# Nanobody changes at the surface of an MmpS family protein

The target was an MmpS family membrane protein from Chitinophagaceae.

Target sequence: MKQVKRLLLGTLFLSVFALVSCSKDKNDDPDPGGDGRGKKIKYKVTVTDGVIGTVIYGFDDKTTTLTSVSGNSWESNELDIPSGVIRGSVAGNGIGNNTSSKLTTEIFVDGKKVVENTGTGKALMAYSGYDF

Starting nanobody, numbered sequentially along the chain: EVQLVESGGGLVQAGGSLRLSCAASGSTFRSEVLRWYRQAPGKQRELVASIIPNGIAFYVDSVKGRFTISRDNAENTLYLQMNSLKPEDTAVYYCWDSEGNGGSPEYWGQGTQVTVSS

Structure prediction before any mutation:
């Protein structure tokens, strides 16, 4: 956590200039070996007209389960993608206030959204997976 | 382009059990997320359970602890084990698949009737 905090403080200065990484002609063609070395991933779950219940996120078979998240928005810390993992994933469920309620799962790699999926209804669920 | 065929429904006394099956005919399932829905008479179709890769499952509160969703990828089959059935579980049960994880287009089976008598 202290290194992450120092990186965030240094990144505060560098993220003022990180417009370079946001709009670059970066083609992140994944290596067939599935290695995300040097990249960072972030997971996000949002609900429109409802509340989040459970979020499950992680790498391959190693996941973290968060219960009673509540609220309408959750995101992970930025995570270093471990060497040798093939896939990152996030799932979420929740309760919608009406049949038009939505739950969206998103994955960002180096600040760029690489996948999103949405579930709708009073019983909300969505899942997103991304192969590196 | 996948055809889904549900089976295993029937009449059962309250407190009983049923196991529903859903087979993908002519192809494999198209989504990594598979679901069971149900529709009681006069009501809208509602989500019952979902299963994602690695066997992690989500349930609506009304069936938690009583129903278990599972899949057999080698047999291309989705299951719903229903225990401690209540009259309120009476419905037509539908298997759901989609093209990819985005849910569009959706694929639905014809449904299988579950009737729970008190």
């Amino acid at each position: 956590m202290k290194q992450v905090k120092r990186l965030l403080l240094g990144t505060l200065f560098l993220s003022v200039f990180a417009l370079v990484s946001c709009s670059k002609d970066k083609n992140d063609d994944p290596d067939p070996g599935g290695d995300g070395r040097g990249k960072k991933i972030k997971y996000k779950v949002t609900v429109t007209d409802g509340v989040i219940g459970t979020v499950i996120y992680g790498f391959d078979d190693k996941t973290t389960t968060l219960t009673s998240v509540s609220g309408n928005s959750w995101e992970s810390n930025e995570l270093d993608i471990p060497s040798g993992v093939i896939r990152g994933s996030v799932a979420g469920n929740g309760i919608g206030n009406n049949t038009s309620s939505k739950l969206t799962t998103e994955i960002f790699v180096d600040g760029k959204k690489v996948v999103e999926n949405t579930g709708t209804g009073k019983a909300l669920m969505a899942y997103s997976g991304y192969d590196f | 382009e996948v055809q889904l065929v549900e089976s295993g429904g029937g009449l059962v006394q309250a407190g009983g059990s049923l196991r529903l099956s859903c087979a993908a005919s002519g192809s494999t399932f198209r989504s990594e997320v598979l679901r069971w829905y149900r529709q009681a008479p006069g009501k809208q179709r509602e989500l019952v359970a979902s299963i994602i890769p690695n066997g992690i499952a989500f349930y609506v509160d009304s069936v938690k602890g009583r129903f278990t969703i599972s899949r057999d990828n080698a047999e291309n089959t989705l299951y719903l084990q229903m225990n401690s059935l209540k009259p309120e579980d009476t419905a037509v049960y539908y298997c759901w698949d989609s093209e990819g994880n985005g849910g569009s287009p959706e694929y639905w089976g014809q449904g299988t009737q579950v009737t729970v008598s008190s």

Every structure and outcome here reflects how a prediction model saw the interface, and none was measured in an experiment.

## CDR2, CDR1 and the target's strands

Candidate 1, I56F/F58M/N101S, was predicted to bind far more weakly than the starting design, which served as the first reference. Binder I56 had rested against the target's own I56, binder F58 had covered target T54, I56, A91, N93 and M125, and binder N101 had only grazed target N117 and Y127. The variant could not be placed reliably. Losing the broad aromatic face at 58 was a plausible cause, but the changes could not be judged separately.

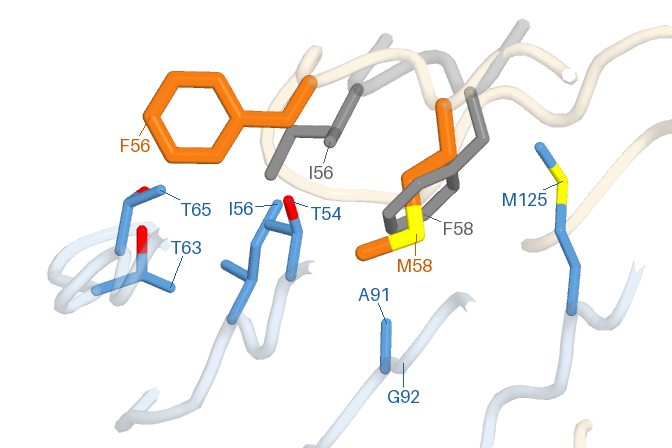
Binder F58M and I56F near target T54, I56, A91 and M125, with old side chains in gray, new ones in orange and target residues in blue. These views use one predicted model apiece and draw its polar contacts as dashes; the text follows the consensus of the predictions, so the two can differ.

Candidate 2 carried I52M, and predicted affinity fell sharply. Binder I52 had leaned on target Y127. Methionine kept that contact and also reached target A91, but binder R35 and N54 lost their hydrogen bonds to the backbones of target M125 and D60, respectively. The longer side chain may have gained its packing at the expense of its neighbors.

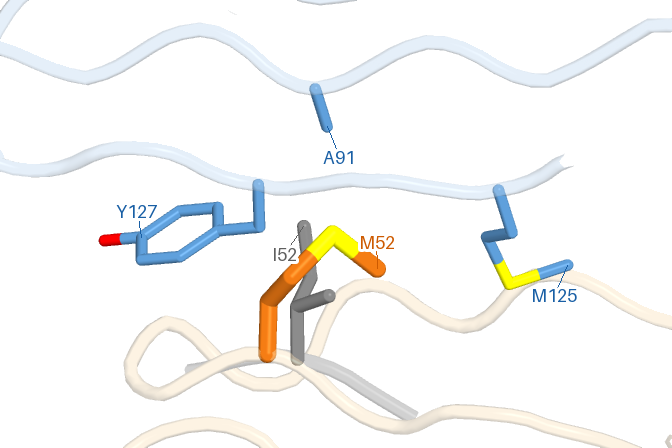
Binder I52M with target A91, M125 and Y127.

I52L/N54K/F58L, candidate 3, was predicted to be strongly deleterious. In the reference, binder N54 had hydrogen-bonded to target D61 and the D60 backbone, while binder I52 and F58 lay against the strands. Lysine might seem suited to that acidic loop, but no dependable complex emerged to show such a pairing. Reshaping 52 or removing the ring at 58 could also have been responsible.

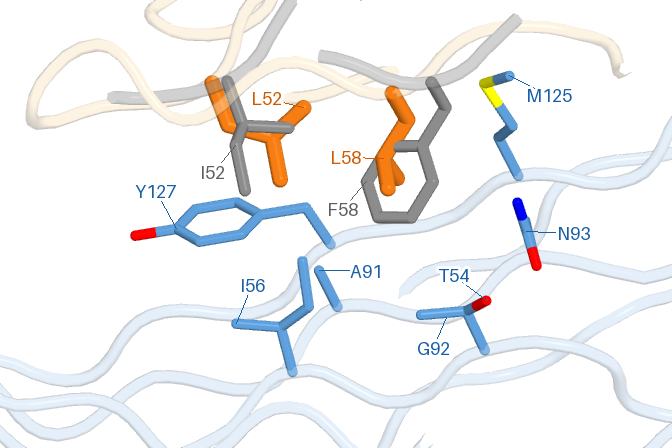
Binder F58L and I52L with target T54, I56, A91, N93, M125 and Y127.

Candidate 4, E32R/R35H/F58V, was far inferior by the score. Binder E32 had formed a salt bridge with target R87, so arginine would have brought like charges together. Histidine at 35 offered less reach toward the target M125 backbone, and valine at 58 less surface for the strands. Each was a possible cause, though the model settled on no clear binding arrangement.

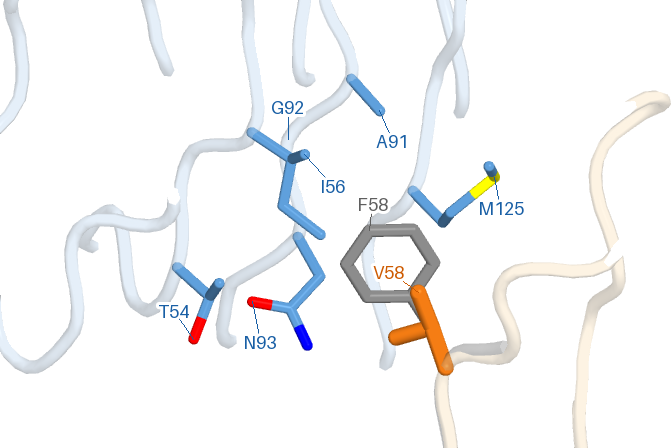
Binder F58V, overlaid on the reference pose, with target T54, I56, A91, N93 and M125.

With I56F alone, candidate 5 was predicted to bind more tightly and became the reference. The phenylalanine kept the contact with target I56 and extended to target T65. Its wider surface apparently outweighed the loss of the hydrogen bond from binder N54 to the target D60 backbone. This also suggested that candidate 1 had suffered from F58M, N101S or the combination of changes.

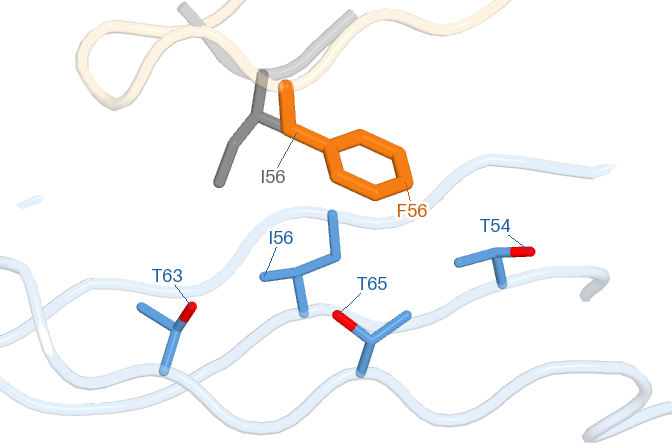
Binder I56F with target T54, I56, T63 and T65.

Predicted affinity fell with F56L in candidate 6. Where the ring had lain against target I56 and T65, leucine merely brushed target I56. Both aliphatic residues tried here ranked below phenylalanine, which suggested that the site rewarded the reach and flat face of a ring beyond hydrophobicity alone. Binder F56 stayed.

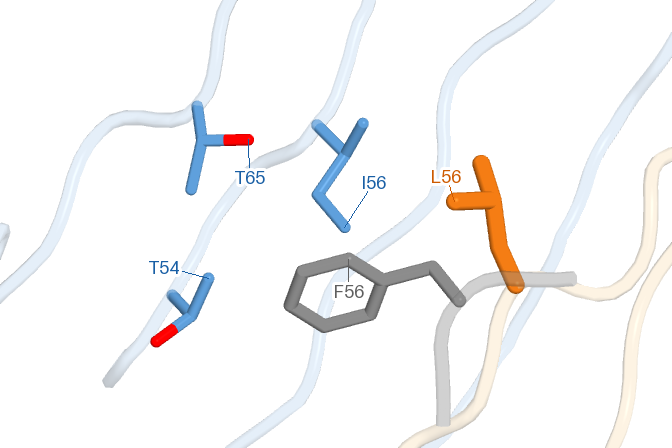
Binder F56L with target T54, I56 and T65.

## Around target Y127

Candidate 7 introduced P53Y in CDR2 and was predicted to bind much more weakly. Binder P53 had sat against target Y127, and the variant had no trustworthy placement. Proline restricts the backbone and offers a compact ring that packs well on aromatic faces, so tyrosine may have disturbed the loop's shape or its fit.

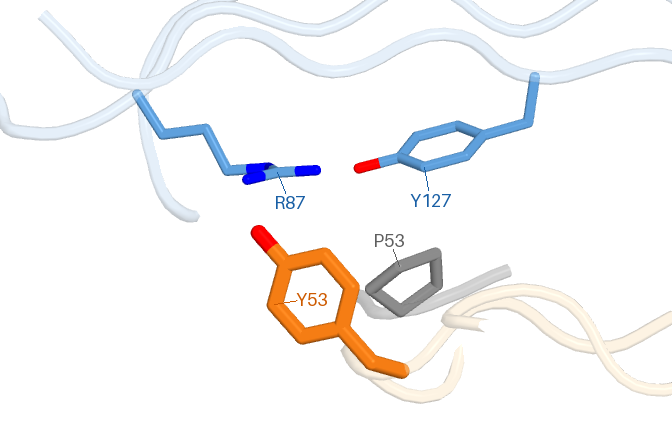
Binder P53Y with target R87 and Y127.

V33F in CDR1, candidate 8, was predicted to be highly deleterious. Binder V33 had nestled against target M125 and Y127. The model could not position the variant with confidence, so crowding remained an inference: a space that suited valine may have been too small for phenylalanine.

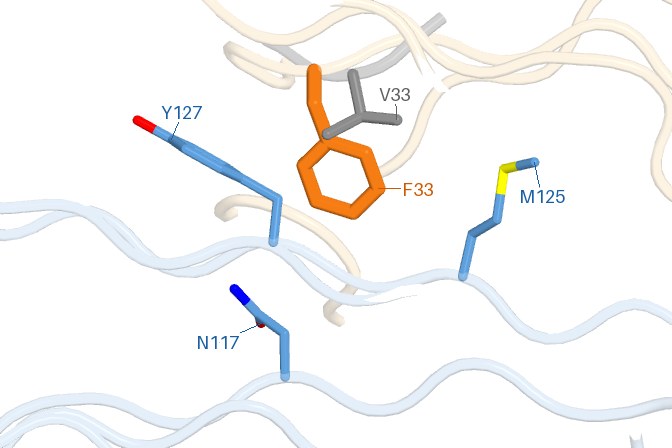
Binder V33F with target N117, M125 and Y127.

## CDR3 and the contacts at target R87, M125 and Y127

Candidate 9 made the CDR3 change G102S, and predicted affinity rose. Glycine had made no consistent contact, whereas serine lightly touched target N117 and T118. Such faint contacts did not fully explain the gain, though serine may have steadied the loop while bringing a hydroxyl near polar partners. The reference now carried I56F/G102S.

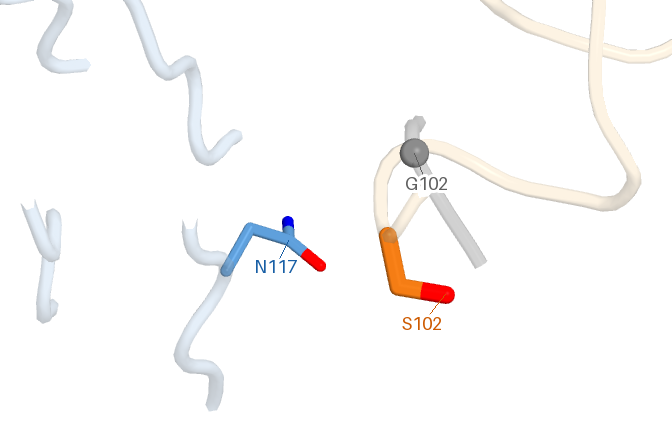
Binder G102S with target N117.

Candidate 10, R35S, was far inferior to that reference by the score. Binder R35 had donated a hydrogen bond to the backbone of target M125, and no convincing complex was modelled without it. Serine was probably too short to span the gap. Unlike candidate 4, this change isolated the importance of the arginine.

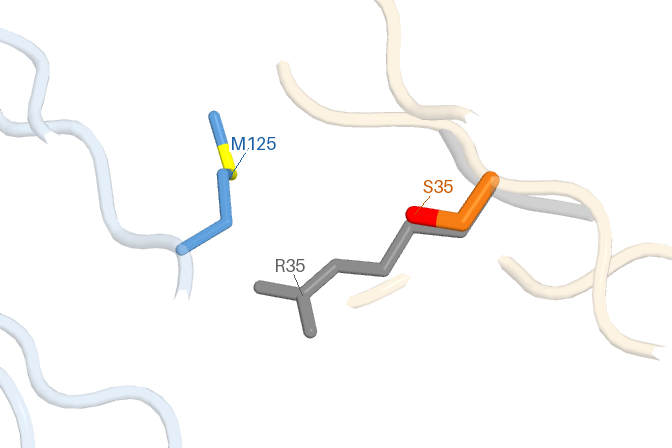
Binder R35S, overlaid on the reference pose, with target M125.

For P53Q, candidate 11, predicted affinity fell steeply. The proline that had met target Y127 was gone, and the binding geometry became uncertain. Since a flexible polar residue fared poorly here, as an aromatic one had, the position seemed to depend on proline's compact shape or backbone constraint.

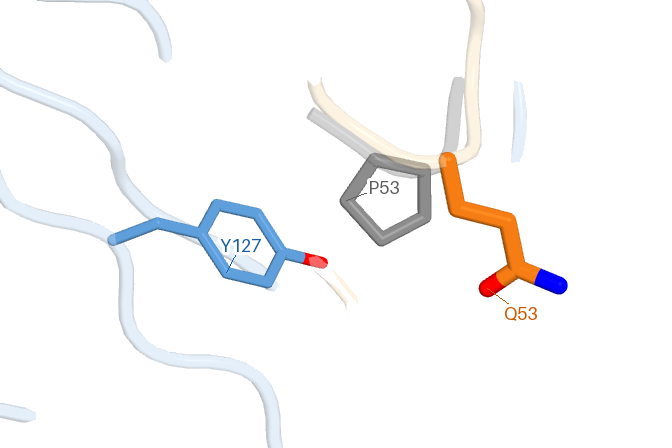
Binder P53Q with target Y127.

S104D in CDR3, candidate 12, was predicted to be neutral. Binder S104 had lacked a stable partner, and aspartate only skimmed target Q3. Nearby, binder N101 gained packing and a hydrogen bond with target N117, and the backbone of binder S102 bonded to the same residue. These additions brought no clear benefit, for reasons the contacts did not reveal, and the change was not kept.

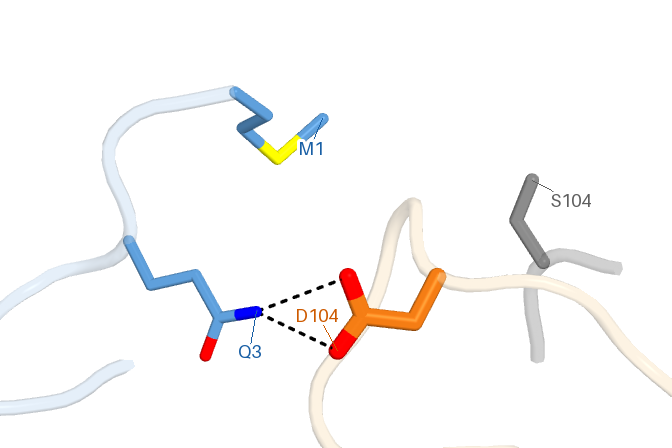
Binder S104D with target M1 and Q3.

Candidate 13, E32Y, was predicted to bind far more weakly. In the reference, binder E32 had paired with target R87 and also rested on target Y127. Tyrosine held no lasting contact, the nanobody shifted, and binder F56 and F58 lost their packing on target T65 and G92, respectively. The charge pair probably helped to align the nanobody, a reading consistent with candidate 4.

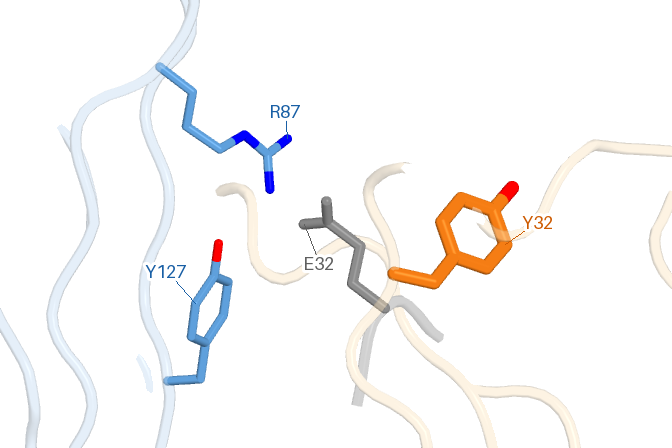
Binder E32Y with target R87 and Y127.

## CDR2 beside the target's acidic loop

P53N/N54I/F58R, candidate 14, was predicted to be severely deleterious. Binder N54 had by then been only in glancing contact with target D61 and T63, but binder P53 still met target Y127, and binder F58 spread across the strands. The variant gave no reliable pose. Removing the proline and putting a charge on a partly hydrophobic patch were both likely costs, and the effect of N54I could not be separated from them.

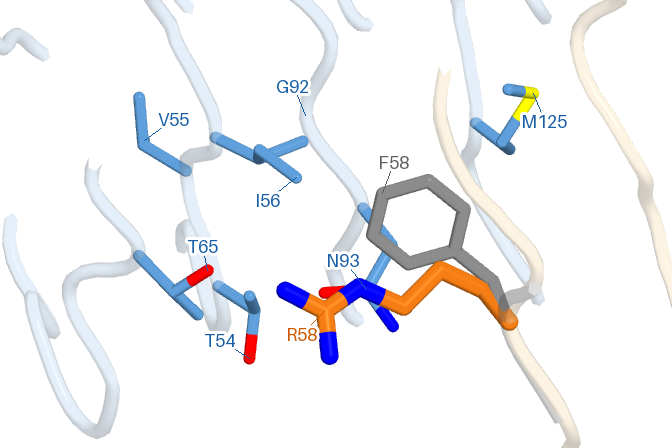
Binder F58R, overlaid on the reference pose, with target T54, I56, G92, N93 and M125.

Candidate 15, N54L/G100D/P105V, was superior by the score and became the reference. Binder L54 packed against target D61, which asparagine had only grazed, while CDR3 positions 100 and 105 had no steady partner before or after. The pose shifted: binder I52 traded target A91 for M125, binder F56 traded target T65 for T63, binder F58 left target G92, and binder N101 settled against target N117. Leucine made the only direct contact among the new residues, but the CDR3 changes could have acted through loop shape, so the gain belonged to the set.

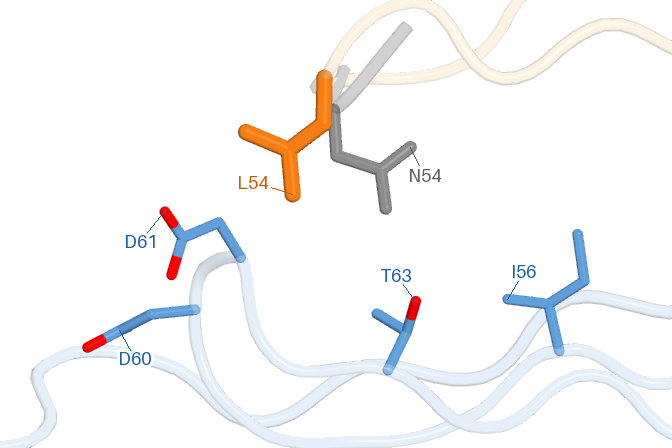
Binder N54L with target I56, D60, D61 and T63.

## The whole interface

Candidate 15 was the best design overall. It carried N54L/I56F/G100D/G102S/P105V, had a confidently modelled interface and was predicted to bind far more tightly than the start.

Final sequence: EVQLVESGGGLVQAGGSLRLSCAASGSTFRSEVLRWYRQAPGKQRELVASIIPLGFAFYVDSVKGRFTISRDNAENTLYLQMNSLKPEDTAVYYCWDSEDNSGSVEYWGQGTQVTVSS

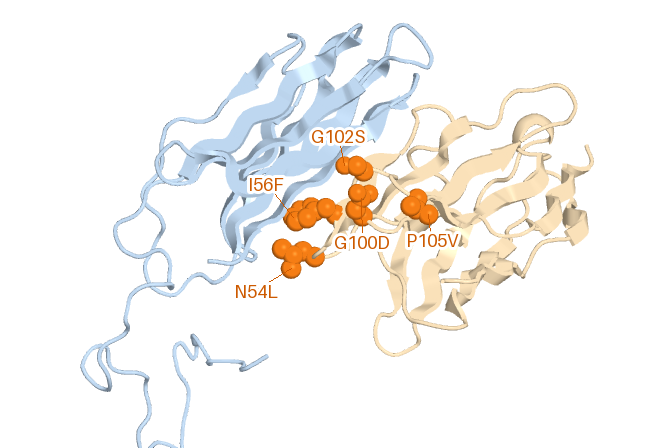
The final complex, with the target in pale blue, the binder in pale orange and side chains that differ from the start as orange spheres.

The predictions favored a binder that kept compact side chains, V33, I52 and P53, against the patch formed by target M125 and Y127. They also favored an acidic E32 opposite target R87 and a long hydrogen bond donor, R35, reaching the target M125 backbone. Binder L47 and S50 packed on target A123 and M125, respectively, but were never varied.

Across the strands around target I56, the preferred binder residues were aromatic: F56, supported by single changes, and F58, which was only ever replaced alongside other residues. In CDR3 the predictions favored a small polar S102, which in the final model hydrogen-bonded to target N117 and the T118 backbone. Binder L54, D100 and V105 were supported only as a group.

The changes to avoid, by these predictions, were a bulkier residue at binder position 33, a longer one at 52, replacement of P53, loss of the polar anchors at 32 and 35, and removal of the ring at 56 or, less certainly, at 58.